How does a small protein grip a surface that is both strongly acidic and partly greasy? At this site, carboxylates surround a few nonpolar side chains, and a binder must cover the nonpolar ones without leaving the charges stranded. The target is a MafI family immunity protein from Lelliottia aquatilis, possibly just one domain of it, and the binder is a helical minibinder of 68 residues. All structures and binding changes here come from a computational model, and none is measured.

Target sequence: MNANYDKIEKKFGELINSLKEIFTQSELNEVIEFIKHNEFGLAFDTTIDIIIEESKIIDKDTFHLITNLCTAMELDLDNTSNKLSHHVH

Starting binder: MSEREEEKEELEEEIERLEKMMERVREALDELIEEGDPGNEEEIEKLEAFLAYIKREFAEVVEELEKL

Co-folded model of the target and the binder:
């Protein structure tokens, strides 16, 4: 078993829960479908792109869920933080 | 709003979602192919299969919409 995938899936579940009030169901379904196919990189990038493209505003708790996920996936945290800097209130 | 109009809107939203997903998968494939790293071959094959799956879902939704 790949325990890292289980950890990432759990963190994505928490993030999806936090995004339910911000994303439309169609936007959530797009991210969820990538997760179901173990395309976690695409799921993460899609989440970031939707926040930026649709001018979403997230709270600090949601931002921390994203940065924790970013770290668990060993992605570029500084790049992610810079992209989201104007979308966190 | 009528039940038929609601169903039509739901299918149109699904089409938009599937189009965005195809676009994202194609972009990821293009990047992997341009890198030219032999280590990417397995991921390329996985994404090509996923793209084919999405294309099939898209065709099914379009067919359903045309019946309305």
């Amino acid at each position: 078993m790949n325990a890292n995938y289980d950890k990432i899936e759990k963190k994505f579940g928490e993030l999806i829960n936090s995004l339910k009030e911000i994303f439309t169901q169609s936007e959530l379904n797009e991210v969820i479908e990538f997760i179901k196919h173990n395309e976690f990189g695409l799921a993460f990038d899609t989440t970031i792109d939707i926040i930026i493209e649709e001018s979403k505003i997230i709270d600090k708790d949601t931002f921390h869920l994203i940065t924790n996920l970013c770290t668990a996936m060993e992605l570029d945290l500084d790049n992610t933080s810079n992209k989201l800097s104007h979308h966190v209130h | 709003m009528s039940e038929r109009e609601e169903e039509k809107e739901e299918l149109e939203e699904e089409i938009e979602r599937l189009e965005k997903m195809m676009e994202r998968v194609r972009e990821a494939l293009d990047e992997l192919i341009e890198e030219g790293d032999p280590g990417n071959e397995e991921e390329i094959e996985k994404l090509e299969a996923f793209l084919a799956y999405i294309k099939r879902e898209f065709a099914e939704v379009v067919e359903e919409l045309e019946k309305l």

The target's acidic residues include E30, E33, D49 and E53 on helices and E39 on a loop. Among them lie F34, H37, L42 and T46. The binder presents R17, K20, M21, R24 and V25 from its first helix, and E43, K46, L47, F50 and Y53 from its second. Each round mutates the binder and compares the result with the reference, the best design up to that point.

## Round 1: M21V

The predicted affinity conferred by M21V trails that of the reference. The binder's M21 lies against target E30, E33 and F34, and valine reaches the same residues. Binder R17 even gains a salt bridge to target E33, which binder I54 now touches too. The contacts alone do not explain the decline, but a short, branched side chain may fit less closely than flexible methionine.

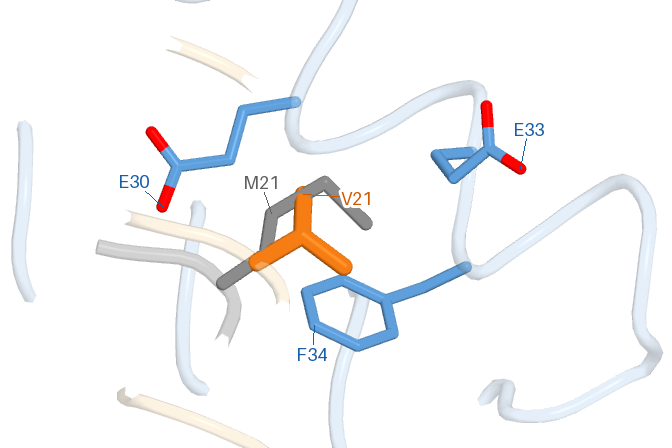
M21V beside target E30, E33 and F34, with the old side chain in gray, the new one in orange and target residues in blue. Each close-up shows one of several predicted models, with close polar atoms joined by dashes; the text goes by what most predictions agree on, which may be fewer bonds.

## Round 2: M21A

Swapped into the reference, M21A is predicted to impair binding severely. The model can no longer place the binder with confidence, so there are no new contacts to read. Alanine keeps only a methyl group, which presumably cannot span target E30, E33 and F34 as methionine does.

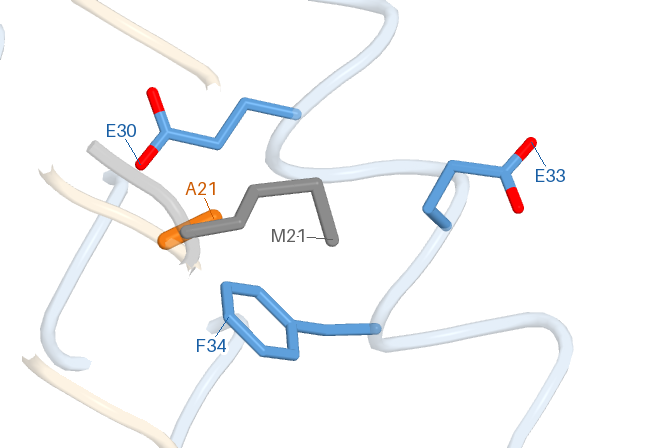
M21A with target E30, E33 and F34.

## Round 3: R24L

The R24L variant's predicted engagement with the target fades sharply. The binder's R24 does two jobs: it rests against target E30, F34 and T46, and it forms salt bridges with E30, D49 and E53. Leucine offers nonpolar surface but no charge, and no reliable complex emerges. Nonpolar contact alone seems insufficient among so many carboxylates.

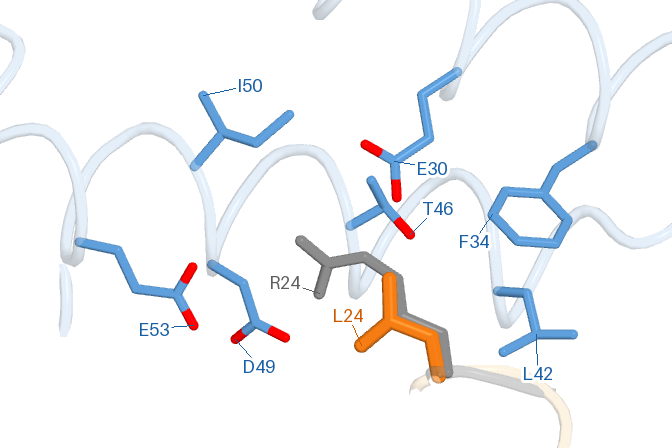
R24L laid onto the earlier design's pose, with target residues including E30, F34, D49 and E53.

## Round 4: F50H

Introduce F50H and what you get is a large decline in predicted binding. On the binder's second helix, F50 meets target F34, H37 and E39. Histidine keeps F34 and hydrogen-bonds to H37 but loses E39, and binder K46 loses its salt bridge to that glutamate. The smaller, more polar ring probably covers this patch less well, despite the new hydrogen bond.

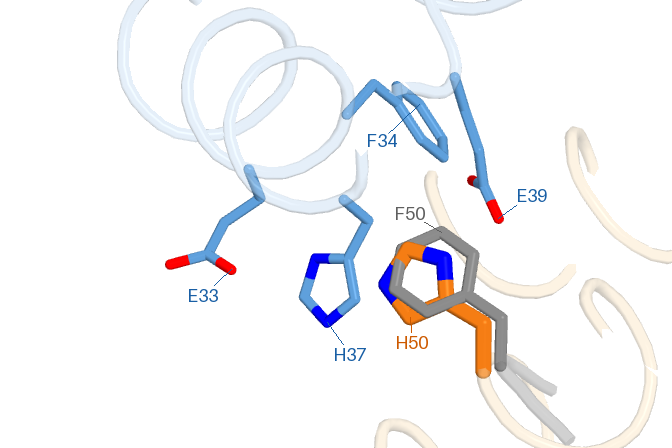
F50H with target E33, F34, H37 and E39.

## Round 5: M21I

The modelled affinity conferred by M21I falls below that of the reference, which remains the starting design. Isoleucine touches target E30, E33 and F34, just as methionine does, and is similar in size. Like valine, however, it branches next to the backbone, which suggests that shape matters here as well as bulk.

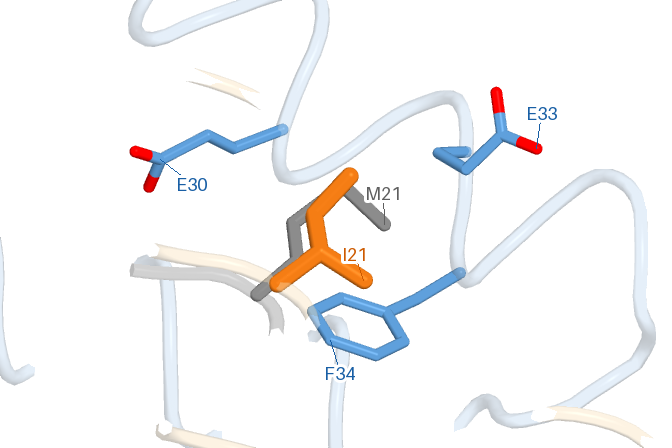
M21I with target E30, E33 and F34.

## Round 6: F50Y

Placed in the reference, F50Y leaves predicted binding about the same. Tyrosine preserves the contacts with target F34, H37 and E39. Nearby, binder K46 loses its hydrogen bond to the backbone of target N38, and both K46 and L47 stop nestling against target E39, at no evident net cost. A six-membered aromatic ring appears to be what counts. With no gain, F50 stays.

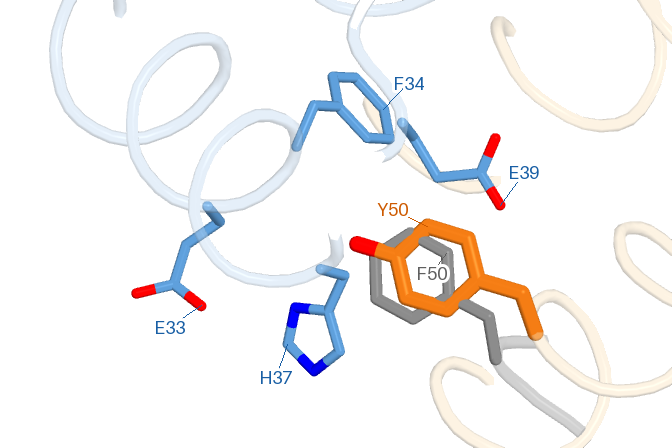
F50Y with target E33, F34, H37 and E39.

## Round 7: R24E

Engagement of the R24E variant with the target likely weakens a great deal. Its binding geometry is too uncertain to interpret. Glutamate puts a negative charge where arginine pairs with target E30, D49 and E53, so attraction plausibly turns into repulsion.

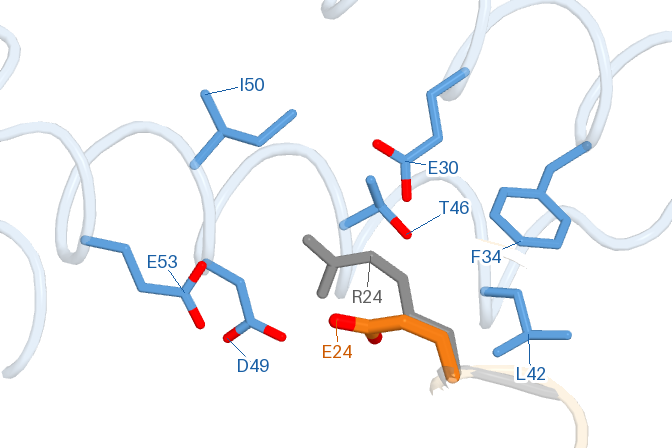
R24E laid onto the earlier design's pose, with target residues including E30, D49 and E53.

## Round 8: R24H

Introduce R24H and the model predicts a steep drop in binding. Histidine hydrogen-bonds to target E30, T46 and D49 and still leans on T46, but the salt bridges and the contact with F34 are gone. Histidine is shorter than arginine and mostly uncharged at neutral pH, and its hydrogen bonds seem a poor substitute for ion pairs.

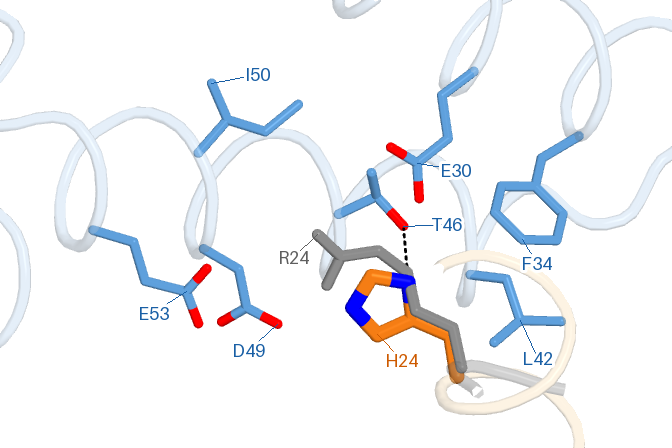
R24H with target residues including E30, F34, T46 and D49.

## Round 9: E43H

The predicted affinity conferred by E43H exceeds that of the reference. The binder's E43 sits close to target E39, like charge against like charge, whereas histidine forms a hydrogen bond to it. Binder R24 loses its close fit against target E30, and binder K46 loses its fit against target E39 and its bond to the N38 backbone. Trading a repulsion for a hydrogen bond apparently outweighs these losses. E43H is carried forward in the new reference.

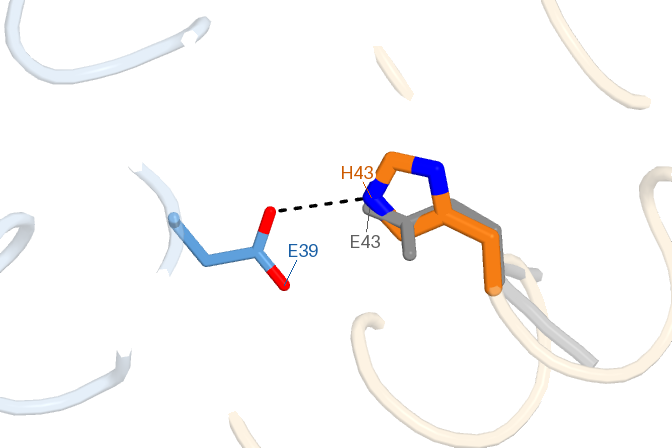
E43H with target E39.

## Round 10: L47F

Swapped into this reference, L47F greatly impairs modelled binding. The binder's L47 touches target E39, and phenylalanine reaches L42 as well. However, binder A28 loses its own contact with target L42, and binder H43 loses its hydrogen bond to target E39. The larger ring seems to gain its contact by crowding out its neighbours.

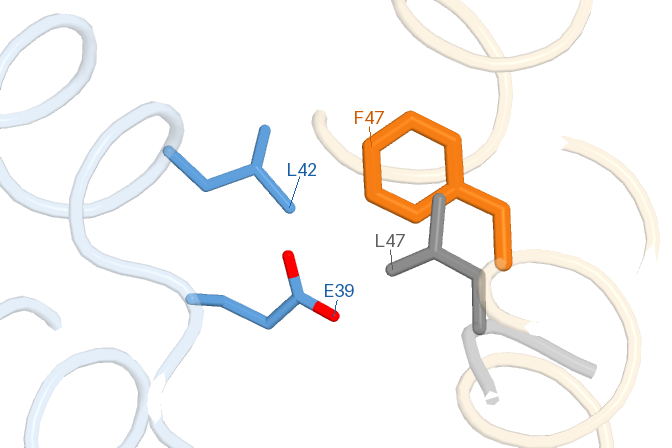
L47F with target E39 and L42.

## Round 11: M21A

With H43 in place, the M21A variant's predicted engagement with the target again fades sharply. Methionine's contacts with target E30, E33 and F34 give way to a complex the model cannot settle on. The improvement on the second helix does not appear to make up for a gap on the first.

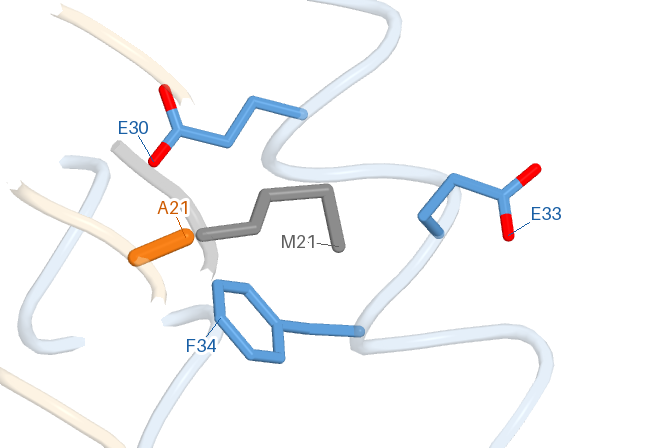
M21A with target E30, E33 and F34.

## Round 12: L47P

Introduce L47P and the expected result is a large decline in binding. Leucine lies against target E39, while the proline variant has no dependable docked structure. Proline lacks a backbone amide hydrogen and tends to kink helices, so it may distort the segment carrying binder H43, K46 and F50.

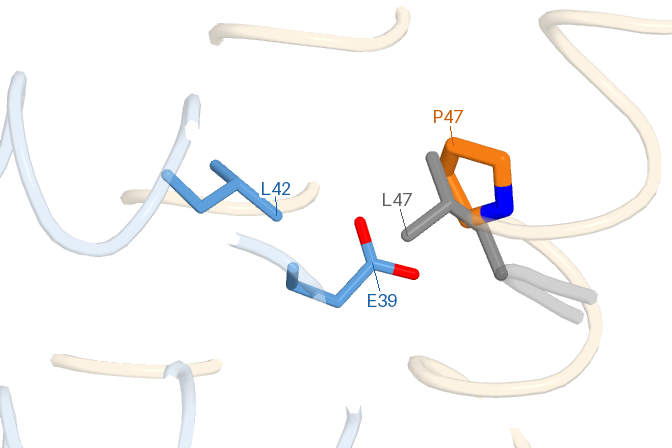
L47P with target E39 and L42.

## Round 13: R24H

The computed affinity conferred by R24H trails that of the current reference, plainly but less drastically than in round 8. Histidine hydrogen-bonds to target E30, T46 and D49, and this time keeps contact with F34 as well as T46. That may soften the penalty, but arginine's salt bridges to target E30 and D49 are still lost.

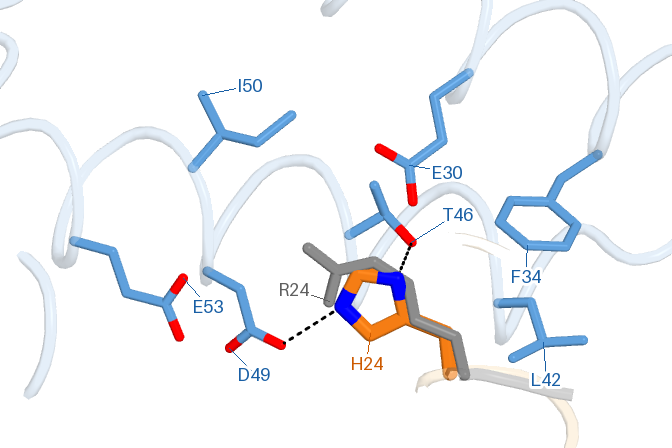
R24H with target residues including E30, F34, T46 and D49.

## Round 14: R17K

Put into the reference, R17K does not appreciably alter predicted binding. Arginine and lysine both lie along target N29 and E30 from the binder's first helix, and neither forms a salt bridge there. Arginine's guanidinium group therefore seems dispensable at this position. The reference keeps R17.

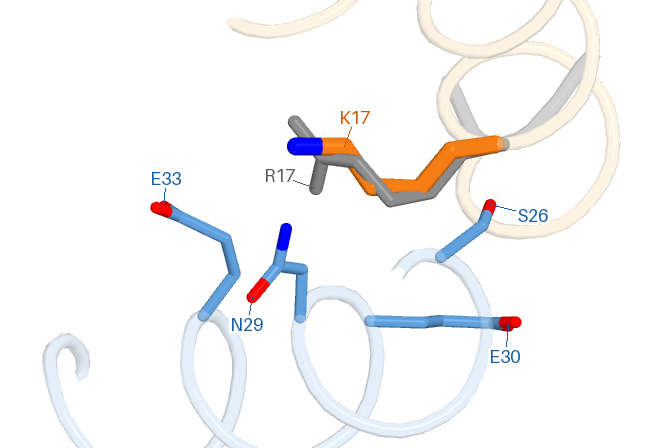
R17K with target S26, N29, E30 and E33.

## Round 15: V25F

The V25F variant's modelled engagement with the target falls steeply. The binder's V25 touches target F34, and with phenylalanine in its place no trustworthy arrangement is found. Pairing aromatic rings can be favorable, but a space that suits valine probably has no room for one.

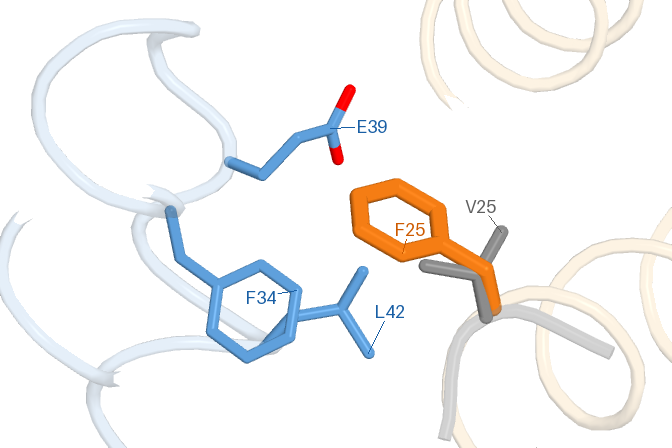
V25F with target F34, E39 and L42.

## Round 16: K20R

Introduce K20R and what you get is an improvement in predicted binding. Binder K20, paired with target E53 in the starting design, only grazes target E30 in the current reference. Arginine forms a salt bridge with E30 and a hydrogen bond to target S26. The charge is unchanged, so the gain likely comes from the longer reach and broader hydrogen-bonding surface of the guanidinium group. K20R joins E43H in the reference.

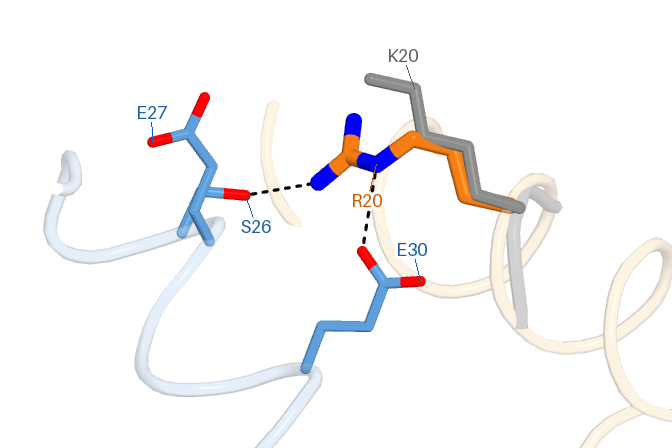
K20R with target S26, E27 and E30.

## Round 17: M21A

The predicted affinity conferred by M21A falls far short of that of the updated reference. This time the complex can be read: alanine loses target E33 and only brushes E30 and F34. Binder R20 settles against target E30, without rescuing the result. This supports the inference that position 21 needs enough side chain to fill the space.

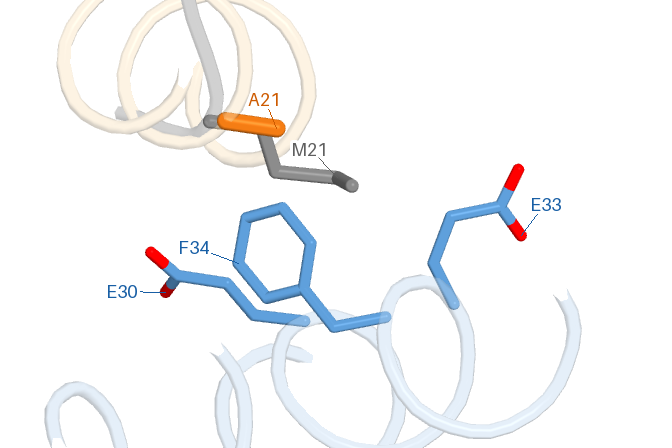
M21A with target E30, E33 and F34.

## Round 18: F58H

Swapped into the reference, F58H makes no real difference to computed binding. On the binder's second helix, neither phenylalanine nor histidine at this position keeps a lasting contact with the target. The same substitution is costly at binder position 50, presumably because that ring is in the interface. F58 is retained.

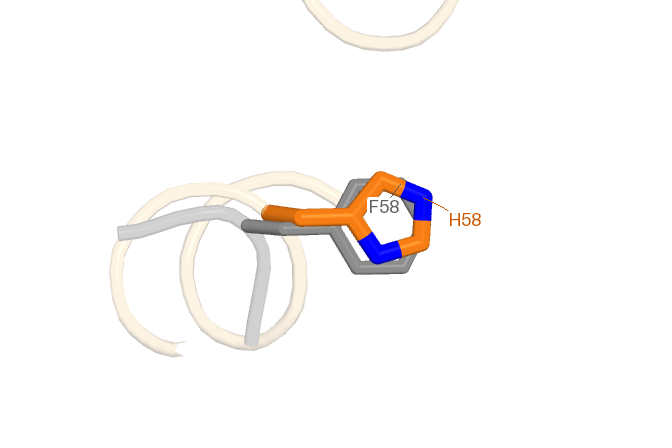
F58H, with no target residue close enough to be drawn.

## Round 19: R17M

The R17M variant's engagement with the target likely remains steady. Methionine lies along target N29 and E30 as arginine does, despite having no charge. Together with R17K, this suggests that a long side chain is enough here. The mutation is not carried forward.

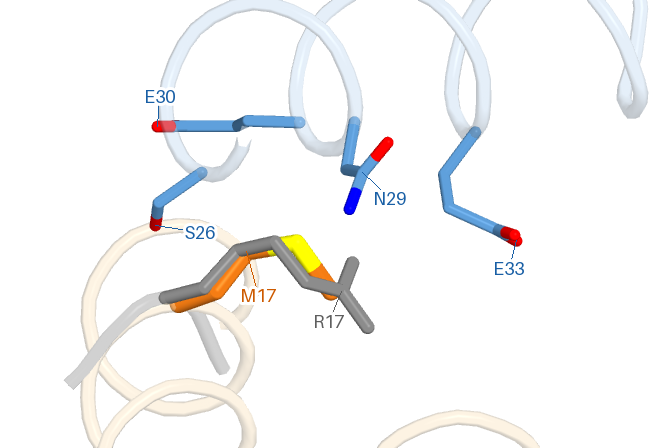
R17M with target S26, N29, E30 and E33.

## What the target asks of a binder

The best design is K20R/E43H, which is predicted to bind far better than the starting design.

Final binder: MSEREEEKEELEEEIERLERMMERVREALDELIEEGDPGNEEHIEKLEAFLAYIKREFAEVVEELEKL

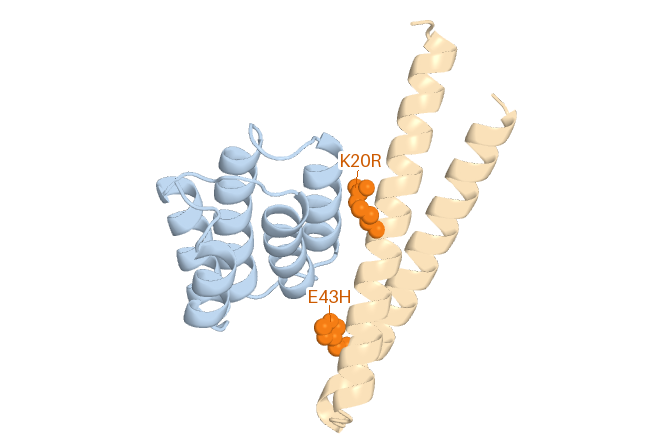
The final complex, with the target in pale blue, the binder in pale orange and the side chains that differ from the start as orange spheres.

The predictions favor a close nonpolar fit around target F34. That means long, unbranched methionine at binder position 21, compact valine at 25, and phenylalanine or tyrosine at 50, whose ring also meets target H37. Leucine at binder position 47 fits beside target E39 and leaves binder A28 in touch with target L42.

Around this core, they favor partners for the target's carboxylates. Arginine at binder position 24 pairs with target E30 and D49, arginine at 20 reaches target E30 and S26, and histidine at 43 hydrogen-bonds to target E39. Binder K46 also pairs with target E39, and binder Y53 rests against target H37, though neither is varied here. Binder position 17 accepts arginine, lysine or methionine, and 58 lies outside the interface.

In the binder, the predictions argue against acidic side chains facing the target's carboxylates, loss of the positive charge at 24, shortening or branching at 21, histidine at 50, bulky rings at 25 or 47, and proline at 47 in the second helix.